# Notebook: a minibinder against a META domain protein

The target is a META domain protein from Prevotellaceae, and the site is a chemically mixed stretch of β-strand and loop. Target F76, F77, V94 and I96 offer hydrophobic surface, while target K64, R75, E79 and R98 place charges around it. Exposed strand backbone between target N93 and R98 can also pair with a strand from a partner. A binder must cover the greasy patches, answer the charges and keep its own strand in register.

Structures and binding changes alike were computed, and no experiment has confirmed either.

Target sequence: MKKVFVALCMTGLVAAVTSCKTSNNAATSTSELNGEWKITEVNGQNITKTKNPNEAFIGFDVAKKSMYGSTSCNRFFGELNADANKGTISFGNVGITRMMCEDIKTEEQVLKAVNETKSYELKGGKKLTLKSADGKVLMTLQKRSK

Starting design, a 66-residue minibinder: GPEEELAKKLSESELKAFRNIVNFIKDAPPGETFYVNKKYFSKENQPAIEEFFEKKYKVRFRIVDL

Computed backbone of the complex, before any changes:
Amino acid sequence: MKKVFVALCMTGLVAAVTSCKTSNNAATSTSELNGEWKITEVNGQNITKTKNPNEAFIGFDVAKKSMYGSTSCNRFFGELNADANKGTISFGNVGITRMMCEDIKTEEQVLKAVNETKSYELKGGKKLTLKSADGKVLMTLQKRSK
Amino acid sequence: GPEEELAKKLSESELKAFRNIVNFIKDAPPGETFYVNKKYFSKENQPAIEEFFEKKYKVRFRIVDL
């Protein structure tokens, strides 16, 4: 965006017409994804009240292009594919632990949302929204205060 | 060593998945059960990969359809 903006500023008259794909400055690099994100909602439902023993979260290791997390029950891990210029993100599902879950519905909802994620929006470095291919909000997340 | 010998047999994509799994499992407690997606590994390589992780990290490790 800033490179395009500079070029348009040199032409002056076009800048207002072509600024349609400005990435949020907070989302201009994948480094802002790095770290751990508590999952607060899945498909609009608050999942923090689950009876499962663990906090649901997704962590990103941007340097290693890997992701990991908890469904609230089992821990999972995979590949991180993110492009901050396009606002796209997707996960390769590599593996998961296997323990019994009291609330299997919450675990299944988290895993489904992880598998369907295709894009993201990041607000102020602390709120993350993950979306499906058609733009539906799958998950809302809050940066963990590590 | 065993890890290096196994890595030589893996394709580039298999090696990427293998390294991701190592990074995730290396600190796991002994006896934890891991299911890993079979789509990342050829059938030929799967037995050696299962054996490596179970021996090195003392985990129960299965490559399955996820």

The starting design used two elements. On helix 2, binder I21 and F24 covered target F77 and its neighbors. On strand 1, binder T33, Y35 and N37 paired backbone to backbone with target R98, I96 and V94. Between them, binder E32 formed a salt bridge with target R75, and beyond the strand binder Y40 lay against target E79, N93 and V94.

## Trial 1: A17F

The substitution A17F was strongly disfavored by the calculation, so the starting design remained the current lead. A17 sits on helix 2 and had no steady contact with the target. The model could not place the phenylalanine variant reliably, so its new contacts are unknown. The likely difficulty is bulk: a large aromatic ring replaced a methyl group beside an interface that was already packed.

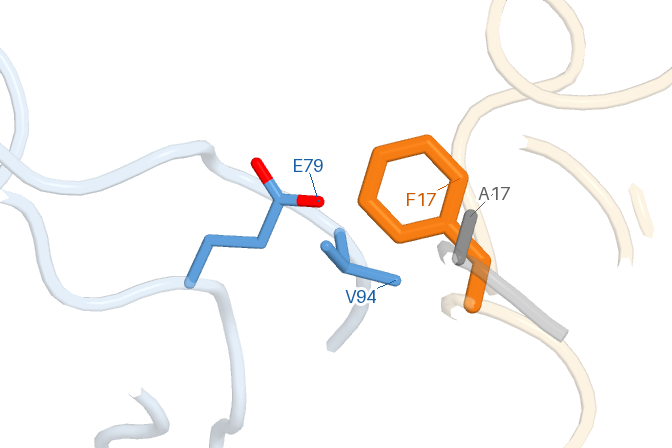
Close-up of A17F, with the old side chain in gray, the new one in orange, and target E79 and V94 in blue. Here and below, any dashes link polar atoms that lie close in one sampled model; some don't hold up in repeat predictions, and the text doesn't count them.

## Trial 2: F24Y, T33A, V36E, L66I

These four substitutions together were predicted to be severely damaging, and the lead did not change. F24, on helix 2, had covered target R75, F76 and F77. T33 and V36 lie on strand 1, the first paired with target R98 and the second only brushing target V94 and G95. L66, at the chain's end, made slight contacts along the same target strand. No dependable pose was returned. V36E put a charge near hydrophobic target V94, a plausible contributor, but the four effects cannot be separated.

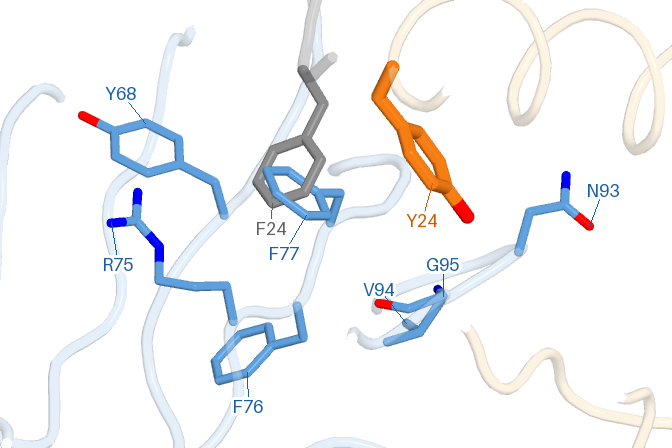
Close-up of F24Y, with target Y68, R75, F76, F77, N93, V94 and G95.

## Trial 3: E32R, T33A, F34R, Y35N

By the model, this set was much less likely to bind, and the lead stayed in place. The four residues run from the loop before strand 1 into the strand itself. E32 had bridged target R75, F34 had covered target T97, and Y35 had packed on target R98 while its backbone paired with target I96. The variant's position could not be resolved with confidence. E32R set a positive charge where a negative one had faced target R75, so repulsion probably contributed, though the other three changes may have mattered as well.

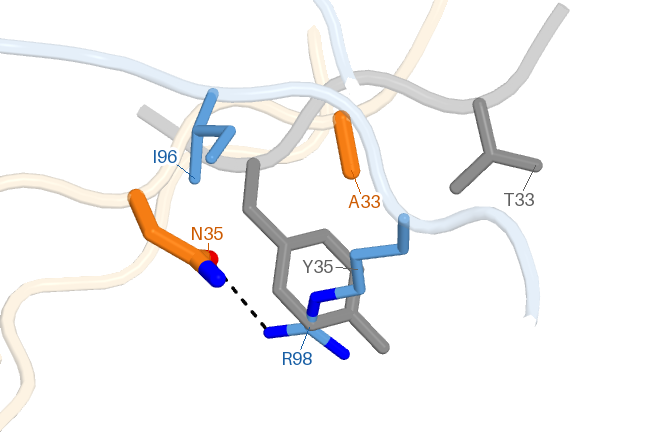
Close-up of Y35N and T33A, with target I96 and R98.

## Trial 4: I21A

I21A was predicted to bind more tightly, and the variant became the current lead. I21, on helix 2, had packed on target F77 and V94; the smaller A21 kept only F77. Nearby, binder N20 gained a contact with target G78, while F24 lost target F76, E32 lost target T97 and the T33 backbone pairing with target R98 disappeared. The contact list therefore shrank overall and does not explain the gain. Relief of crowding under the helix is one possible reason.

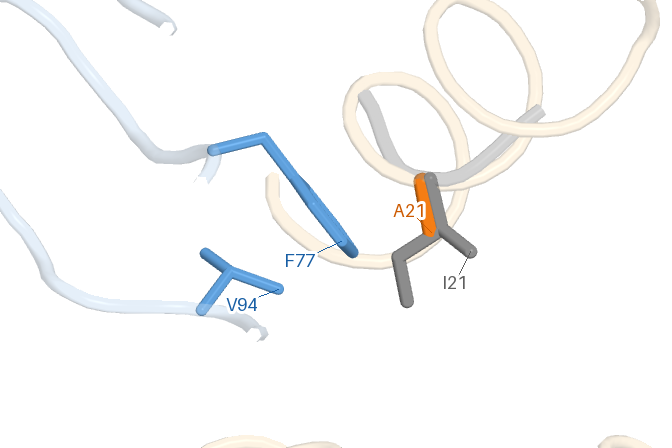
Close-up of I21A, with target F77 and V94.

## Trial 5: A17W, K26D, E32Y, L66D

Predicted affinity was far lower for this combination, and the I21A design stayed as lead. In that lead, A17 touched target V94, K26 on helix 2 sat near the like charge of target K64, E32 bridged target R75, and L66 packed on target I96. No trustworthy pose emerged for the variant. K26D might have eased a repulsion, but E32Y removed the partner of target R75 and L66D put a charge against a hydrophobic residue. Those losses are the likelier cause, with the shares unknown.

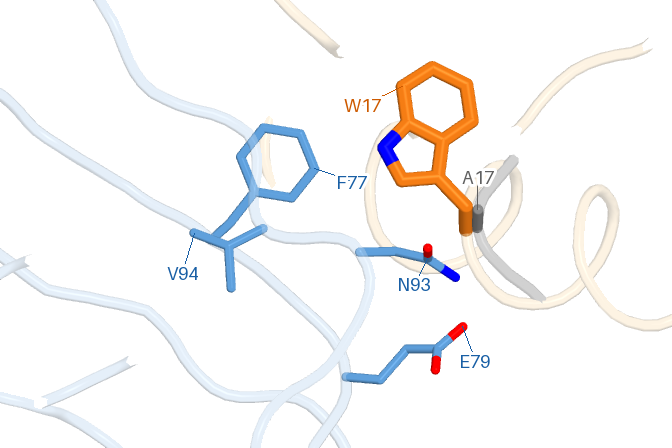
Close-up of A17W, with target F77, E79, N93 and V94.

## Trial 6: A17F

A17F, now tested alone on the I21A lead, was again heavily disfavored by the calculation, and the lead was kept. A17 had been resting on target V94. The phenylalanine variant had no reliably predicted placement, so where the ring would go is not known. Its size again seems the probable obstacle: the smaller residue at position 21 was not, by itself, enough to accommodate it.

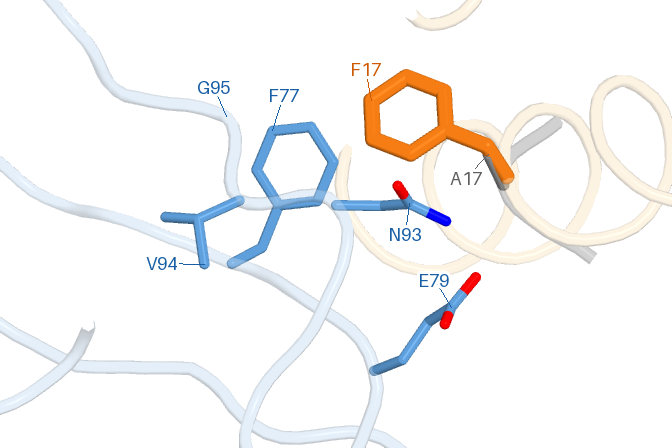
Close-up of A17F on the later lead, with target F77, E79, N93, V94 and G95.

## Trial 7: F24D, T33H, Y35M, Y40V

This group was predicted to be extremely damaging, leaving the lead as it was. F24 had covered target Y68, R75 and F77; Y35 had packed on target R98; and Y40, in the loop after strand 1, had reached the backbone of target N93 with a side-chain hydrogen bond. T33 made only slight contact with target T97. The model gave no firm pose. F24D exchanged an aromatic ring for a charge facing target F77, probably a poor match, yet three other changes came with it.

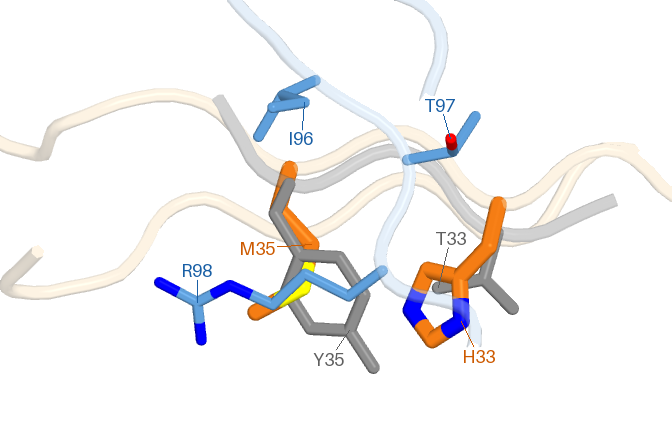
Close-up of Y35M and T33H laid onto the earlier design's pose, with target I96, T97 and R98.

## Trial 8: K16R, A21M, N23M, K26R

The model considered this helix 2 set far less likely to bind, and the lead was retained. K16 had lain along target E79, A21 against target F77, and N23 and K26 near target K64. The variant could not be positioned confidently. K16R and K26R both preserved charge, so the two methionines, which added bulk at 21 and removed polarity at 23, look like the more probable source of trouble. The trial does not isolate either one.

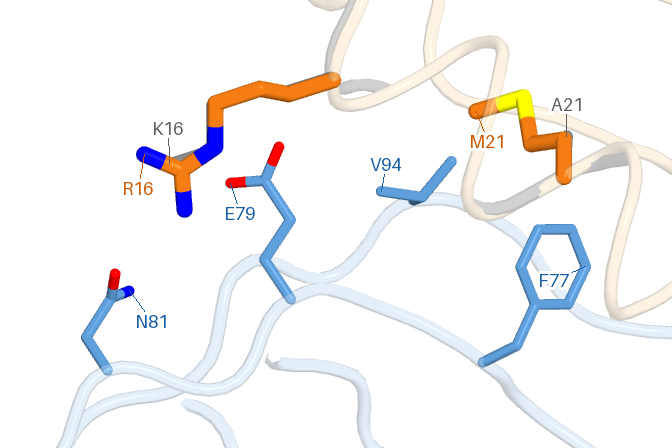
Close-up of K16R and A21M laid onto the earlier design's pose, with target F77, E79, N81 and V94.

## Trial 9: V36I, N37F, D65S, L66I

Together these substitutions were predicted to bind much more weakly, and the lead was unchanged. V36 and N37 are on strand 1, D65 and L66 at the chain's end. N37 had been the busiest of them: its side chain hydrogen-bonded to the backbone of target N93 while its own backbone paired with target V94. No settled pose was obtained. Phenylalanine cannot replace that side-chain hydrogen bond, a likely cost, although the other changes could have added to it.

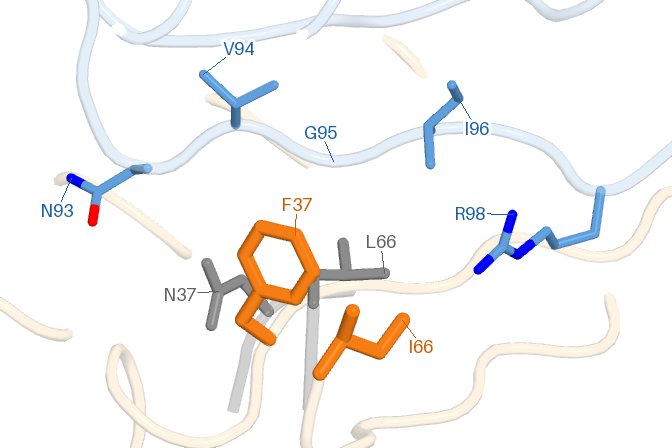
Close-up of N37F and L66I, with target N93, V94, G95, I96 and R98.

## Trial 10: N23D, Y40A

The pair N23D and Y40A was disfavored by the calculation, though not drastically, and the lead stood. D23, on helix 2, formed a salt bridge with target K64, where N23 had made only slight contact. A40 kept target N93 but gave up target G92, V94 and the side-chain hydrogen bond to the N93 backbone. The T33 backbone pairing with target R98 returned as well. The losses around position 40 presumably outweighed the new salt bridge, but this pair alone cannot show that.

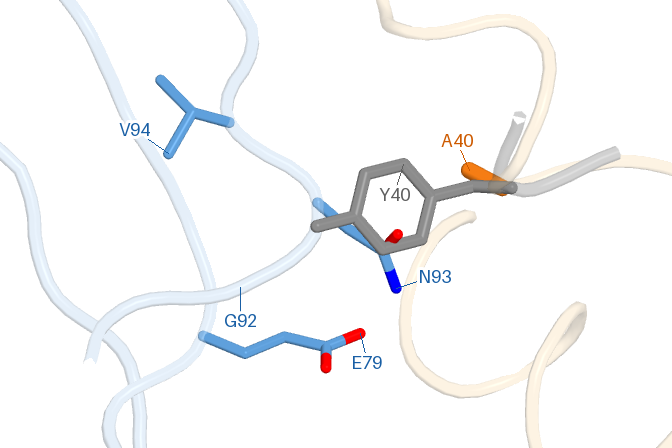
Close-up of Y40A from the paired trial, with target E79, G92, N93 and V94.

## Trial 11: Y40A

Y40A alone was predicted to be strongly damaging, and the lead was not replaced. As before, alanine kept contact with target N93 but lost the tyrosine's hydrogen bond and its wider packing. This time the neighboring strand suffered too: binder N37 lost both its side-chain hydrogen bond to target N93 and its backbone pairing with target V94. The tyrosine probably helped to hold this end of the interface in that design. The milder result when N23D was also present hints that D23 helped.

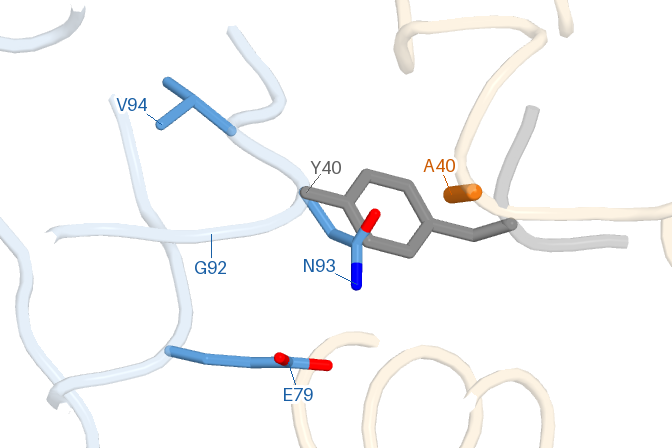
Close-up of Y40A tested alone, with target E79, G92, N93 and V94.

## Trial 12: N23I

N23I lowered predicted affinity, and the lead was kept. Position 23 faces target K64 from helix 2. Isoleucine did pack on that lysine, more than N23 had done, but the binder's N37 lost its side-chain hydrogen bond to the backbone of target N93. Greater contact was thus not enough. An aliphatic side chain offers nothing to the lysine's charge, which may be why the extra packing brought no benefit.

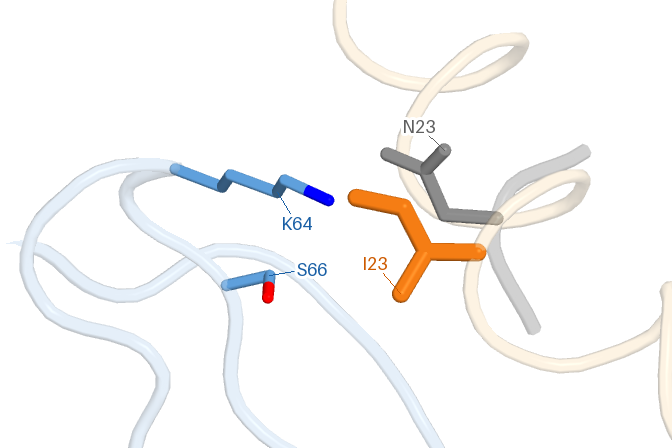
Close-up of N23I, with target K64 and S66.

## Trial 13: A21Y, F24Y, I25M, L66S

This combination was predicted to bind more weakly, so the lead stayed. It did gain contacts: Y21 hydrogen-bonded to the backbone of target N93, Y24 hydrogen-bonded to target R75, M25 packed on target F77, and K16 bridged target E79. Against that, S66 gave up the packing on target I96, and N37 lost both of its hydrogen bonds on the strand. The loss of strand pairing may have outweighed the polar gains. Which substitution caused it cannot be told.

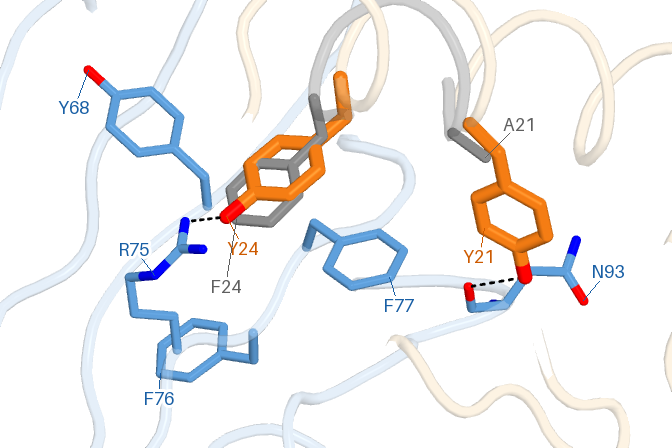
Close-up of F24Y and A21Y, with target Y68, R75, F76, F77 and N93.

## Trial 14: F24W, E32I

F24W with E32I was far less likely to bind, by the model, and the lead persisted. F24 had packed on target Y68, R75 and F77, and E32 had held its salt bridge with target R75. The variant had no convincing pose. Isoleucine cannot pair with an arginine's charge, so E32I probably cost something; whether the larger tryptophan ring also failed to fit is unresolved.

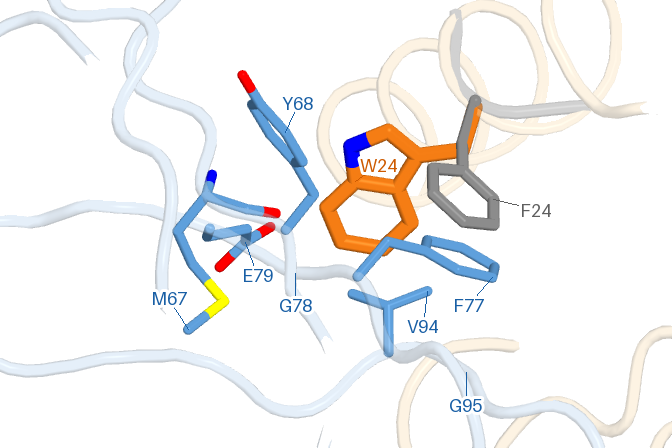
Close-up of F24W laid onto the earlier design's pose, with target M67, Y68, F77, G78, E79, V94 and G95.

## Trial 15: A17G, E32A

Predicted affinity fell sharply with A17G and E32A, and the lead was unaltered. Here the pose was clear enough to read. G17 scarcely met target V94, and A32 made no steady contact, so the salt bridge to target R75 was gone. Y40 also lost its hydrogen bond to the backbone of target N93, despite new packing on target E79. The missing charge pair is a reasonable main suspect, but A17G was not tested separately.

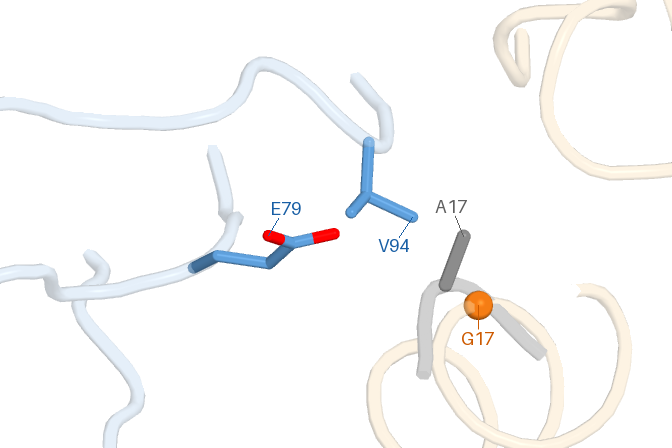
Close-up of A17G, with target E79 and V94.

## Trial 16: F24R, Y35F

F24R and Y35F were together predicted to be profoundly damaging, and the lead carried on. F24 had covered target Y68, R75 and F77, while Y35 had packed on target R98. No secure placement was found. Arginine at 24 would bring a positive charge towards target R75, a likely source of repulsion. Y35F, which only removed a hydroxyl, was the gentler change, but its share is unknown.

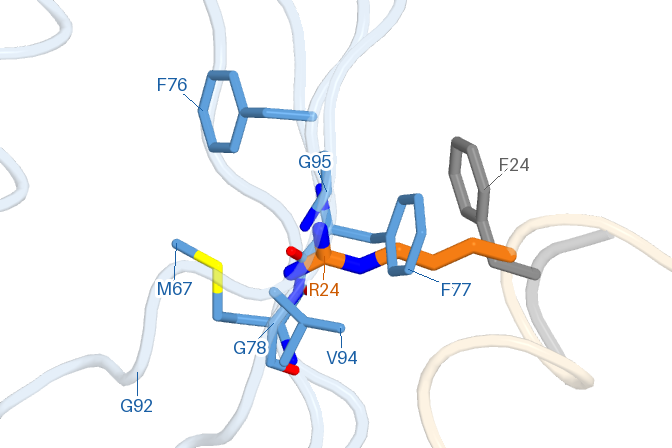
Close-up of F24R laid onto the earlier design's pose, with target M67, F76, F77, G78, G92, V94 and G95.

## Trial 17: K16R, A17F, N20I, N23D

This helix 2 set was favored by the calculation and became the current lead, on top of I21A. R16 bridged target E79 and hydrogen-bonded to target N81 and to the backbone of target K65 and L80. F17 packed on target F77, I20 on target S66, G78 and E79, and D23 bridged target K64. N37 lost its hydrogen bonds to target N93 and V94, so the gain had a price. Matching charges at both ends of the helix, with hydrophobic cover between, plausibly paid for it. No single substitution can take the credit.

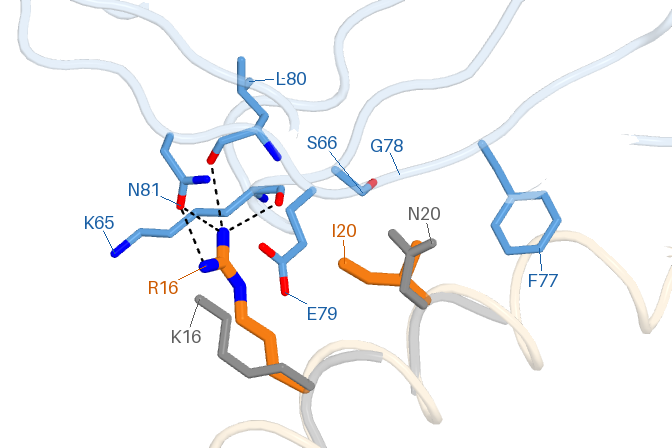
Close-up of N20I and K16R, with target K65, S66, F77, G78, E79, L80 and N81.

## Trial 18: F24I

F24I, alone on the new lead, was predicted to bind far more weakly, and that lead was kept. F24 had spread over target Y68, R75, F76 and F77; I24 held only F77. Binder F17 picked up target V94, which did not compensate. The isoleucine is hydrophobic too, so the loss probably reflects the missing aromatic surface.

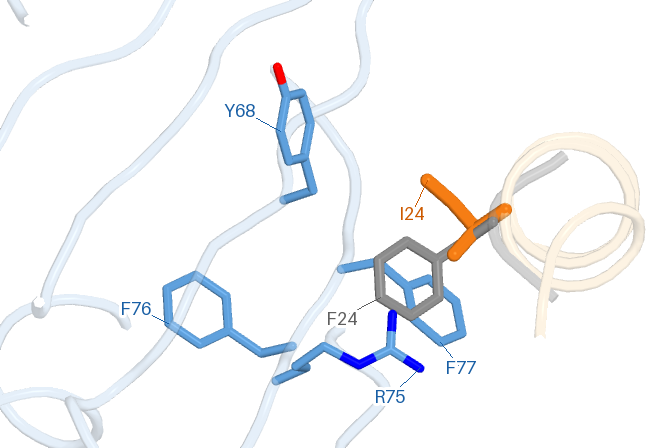
Close-up of F24I, with target Y68, R75, F76 and F77.

## Trial 19: Y35S, Y40A

Y35S with Y40A was predicted to be advantageous, and the pair was carried into the lead. S35 kept the backbone pairing with target I96 and the packing on target R98, and added a hydrogen bond to R98. A40 kept target N93 but lost the tyrosine's hydrogen bond there. F17 now also reached target E79, N93 and V94, while R16 gave up its salt bridge with E79. The broader packing of F17 may have offset the loss at 40, but the two substitutions were not separated.

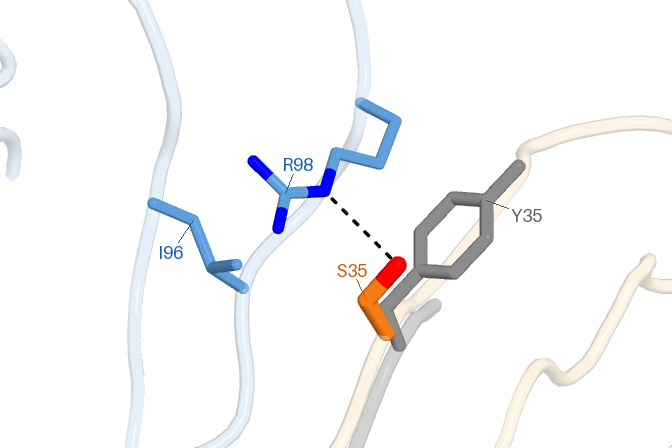
Close-up of Y35S, with target I96 and R98.

## The final design

The last lead was the best overall, and its predicted affinity was far higher than the starting design's. It carries K16R, A17F, N20I, I21A, N23D, Y35S and Y40A.

Final design: GPEEELAKKLSESELRFFRIAVDFIKDAPPGETFSVNKKAFSKENQPAIEEFFEKKYKVRFRIVDL

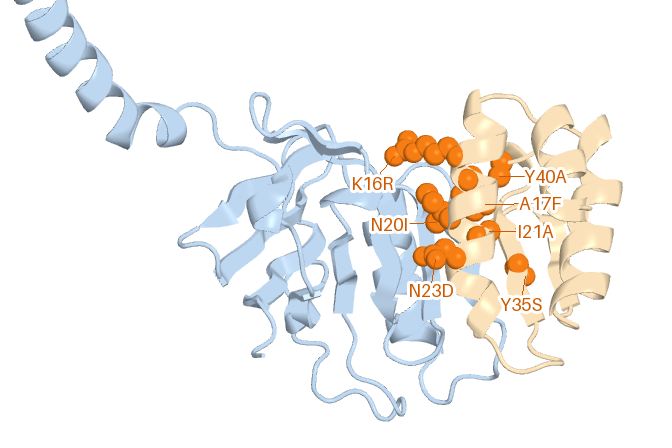
The whole final complex, with the target in pale blue, the binder in pale orange, and the side chains that differ from the start as orange spheres.

## What this target wants from a binder

The predictions favor a helix that places an aromatic ring at position 24 over target Y68, R75, F76 and F77. Phenylalanine is the safest choice: isoleucine alone was strongly disfavored, and every other replacement sat in a losing combination. Alanine is favored at 21, where larger residues returned only in losing groups.

Around that core, the helix should answer charge with charge. Aspartate at 23 can pair with target K64, and arginine at 16 can reach target E79, N81 and nearby backbone. Both belonged to a winning group, as did isoleucine at 20, so their separate worth is unproven. Phenylalanine at 17 depends on its surroundings: it failed twice alone and succeeded only alongside those partners.

In the loop before the strand, the predictions favor keeping glutamate at 32 against target R75; every set that removed it lost. On the strand, backbone pairing with target V94, I96 and R98 is worth protecting. Serine at 35 suits target R98 in the final design, though it was tested only with Y40A. Alanine at 40 is not a general recommendation, since it was damaging in the earlier design. A hydrophobic residue at 66 suits target I96, with the doubt that changes there always came in groups.

What to avoid, on these predictions, is a charge against target F77, a positive charge facing target R75, and added bulk on the helix without matching changes around it.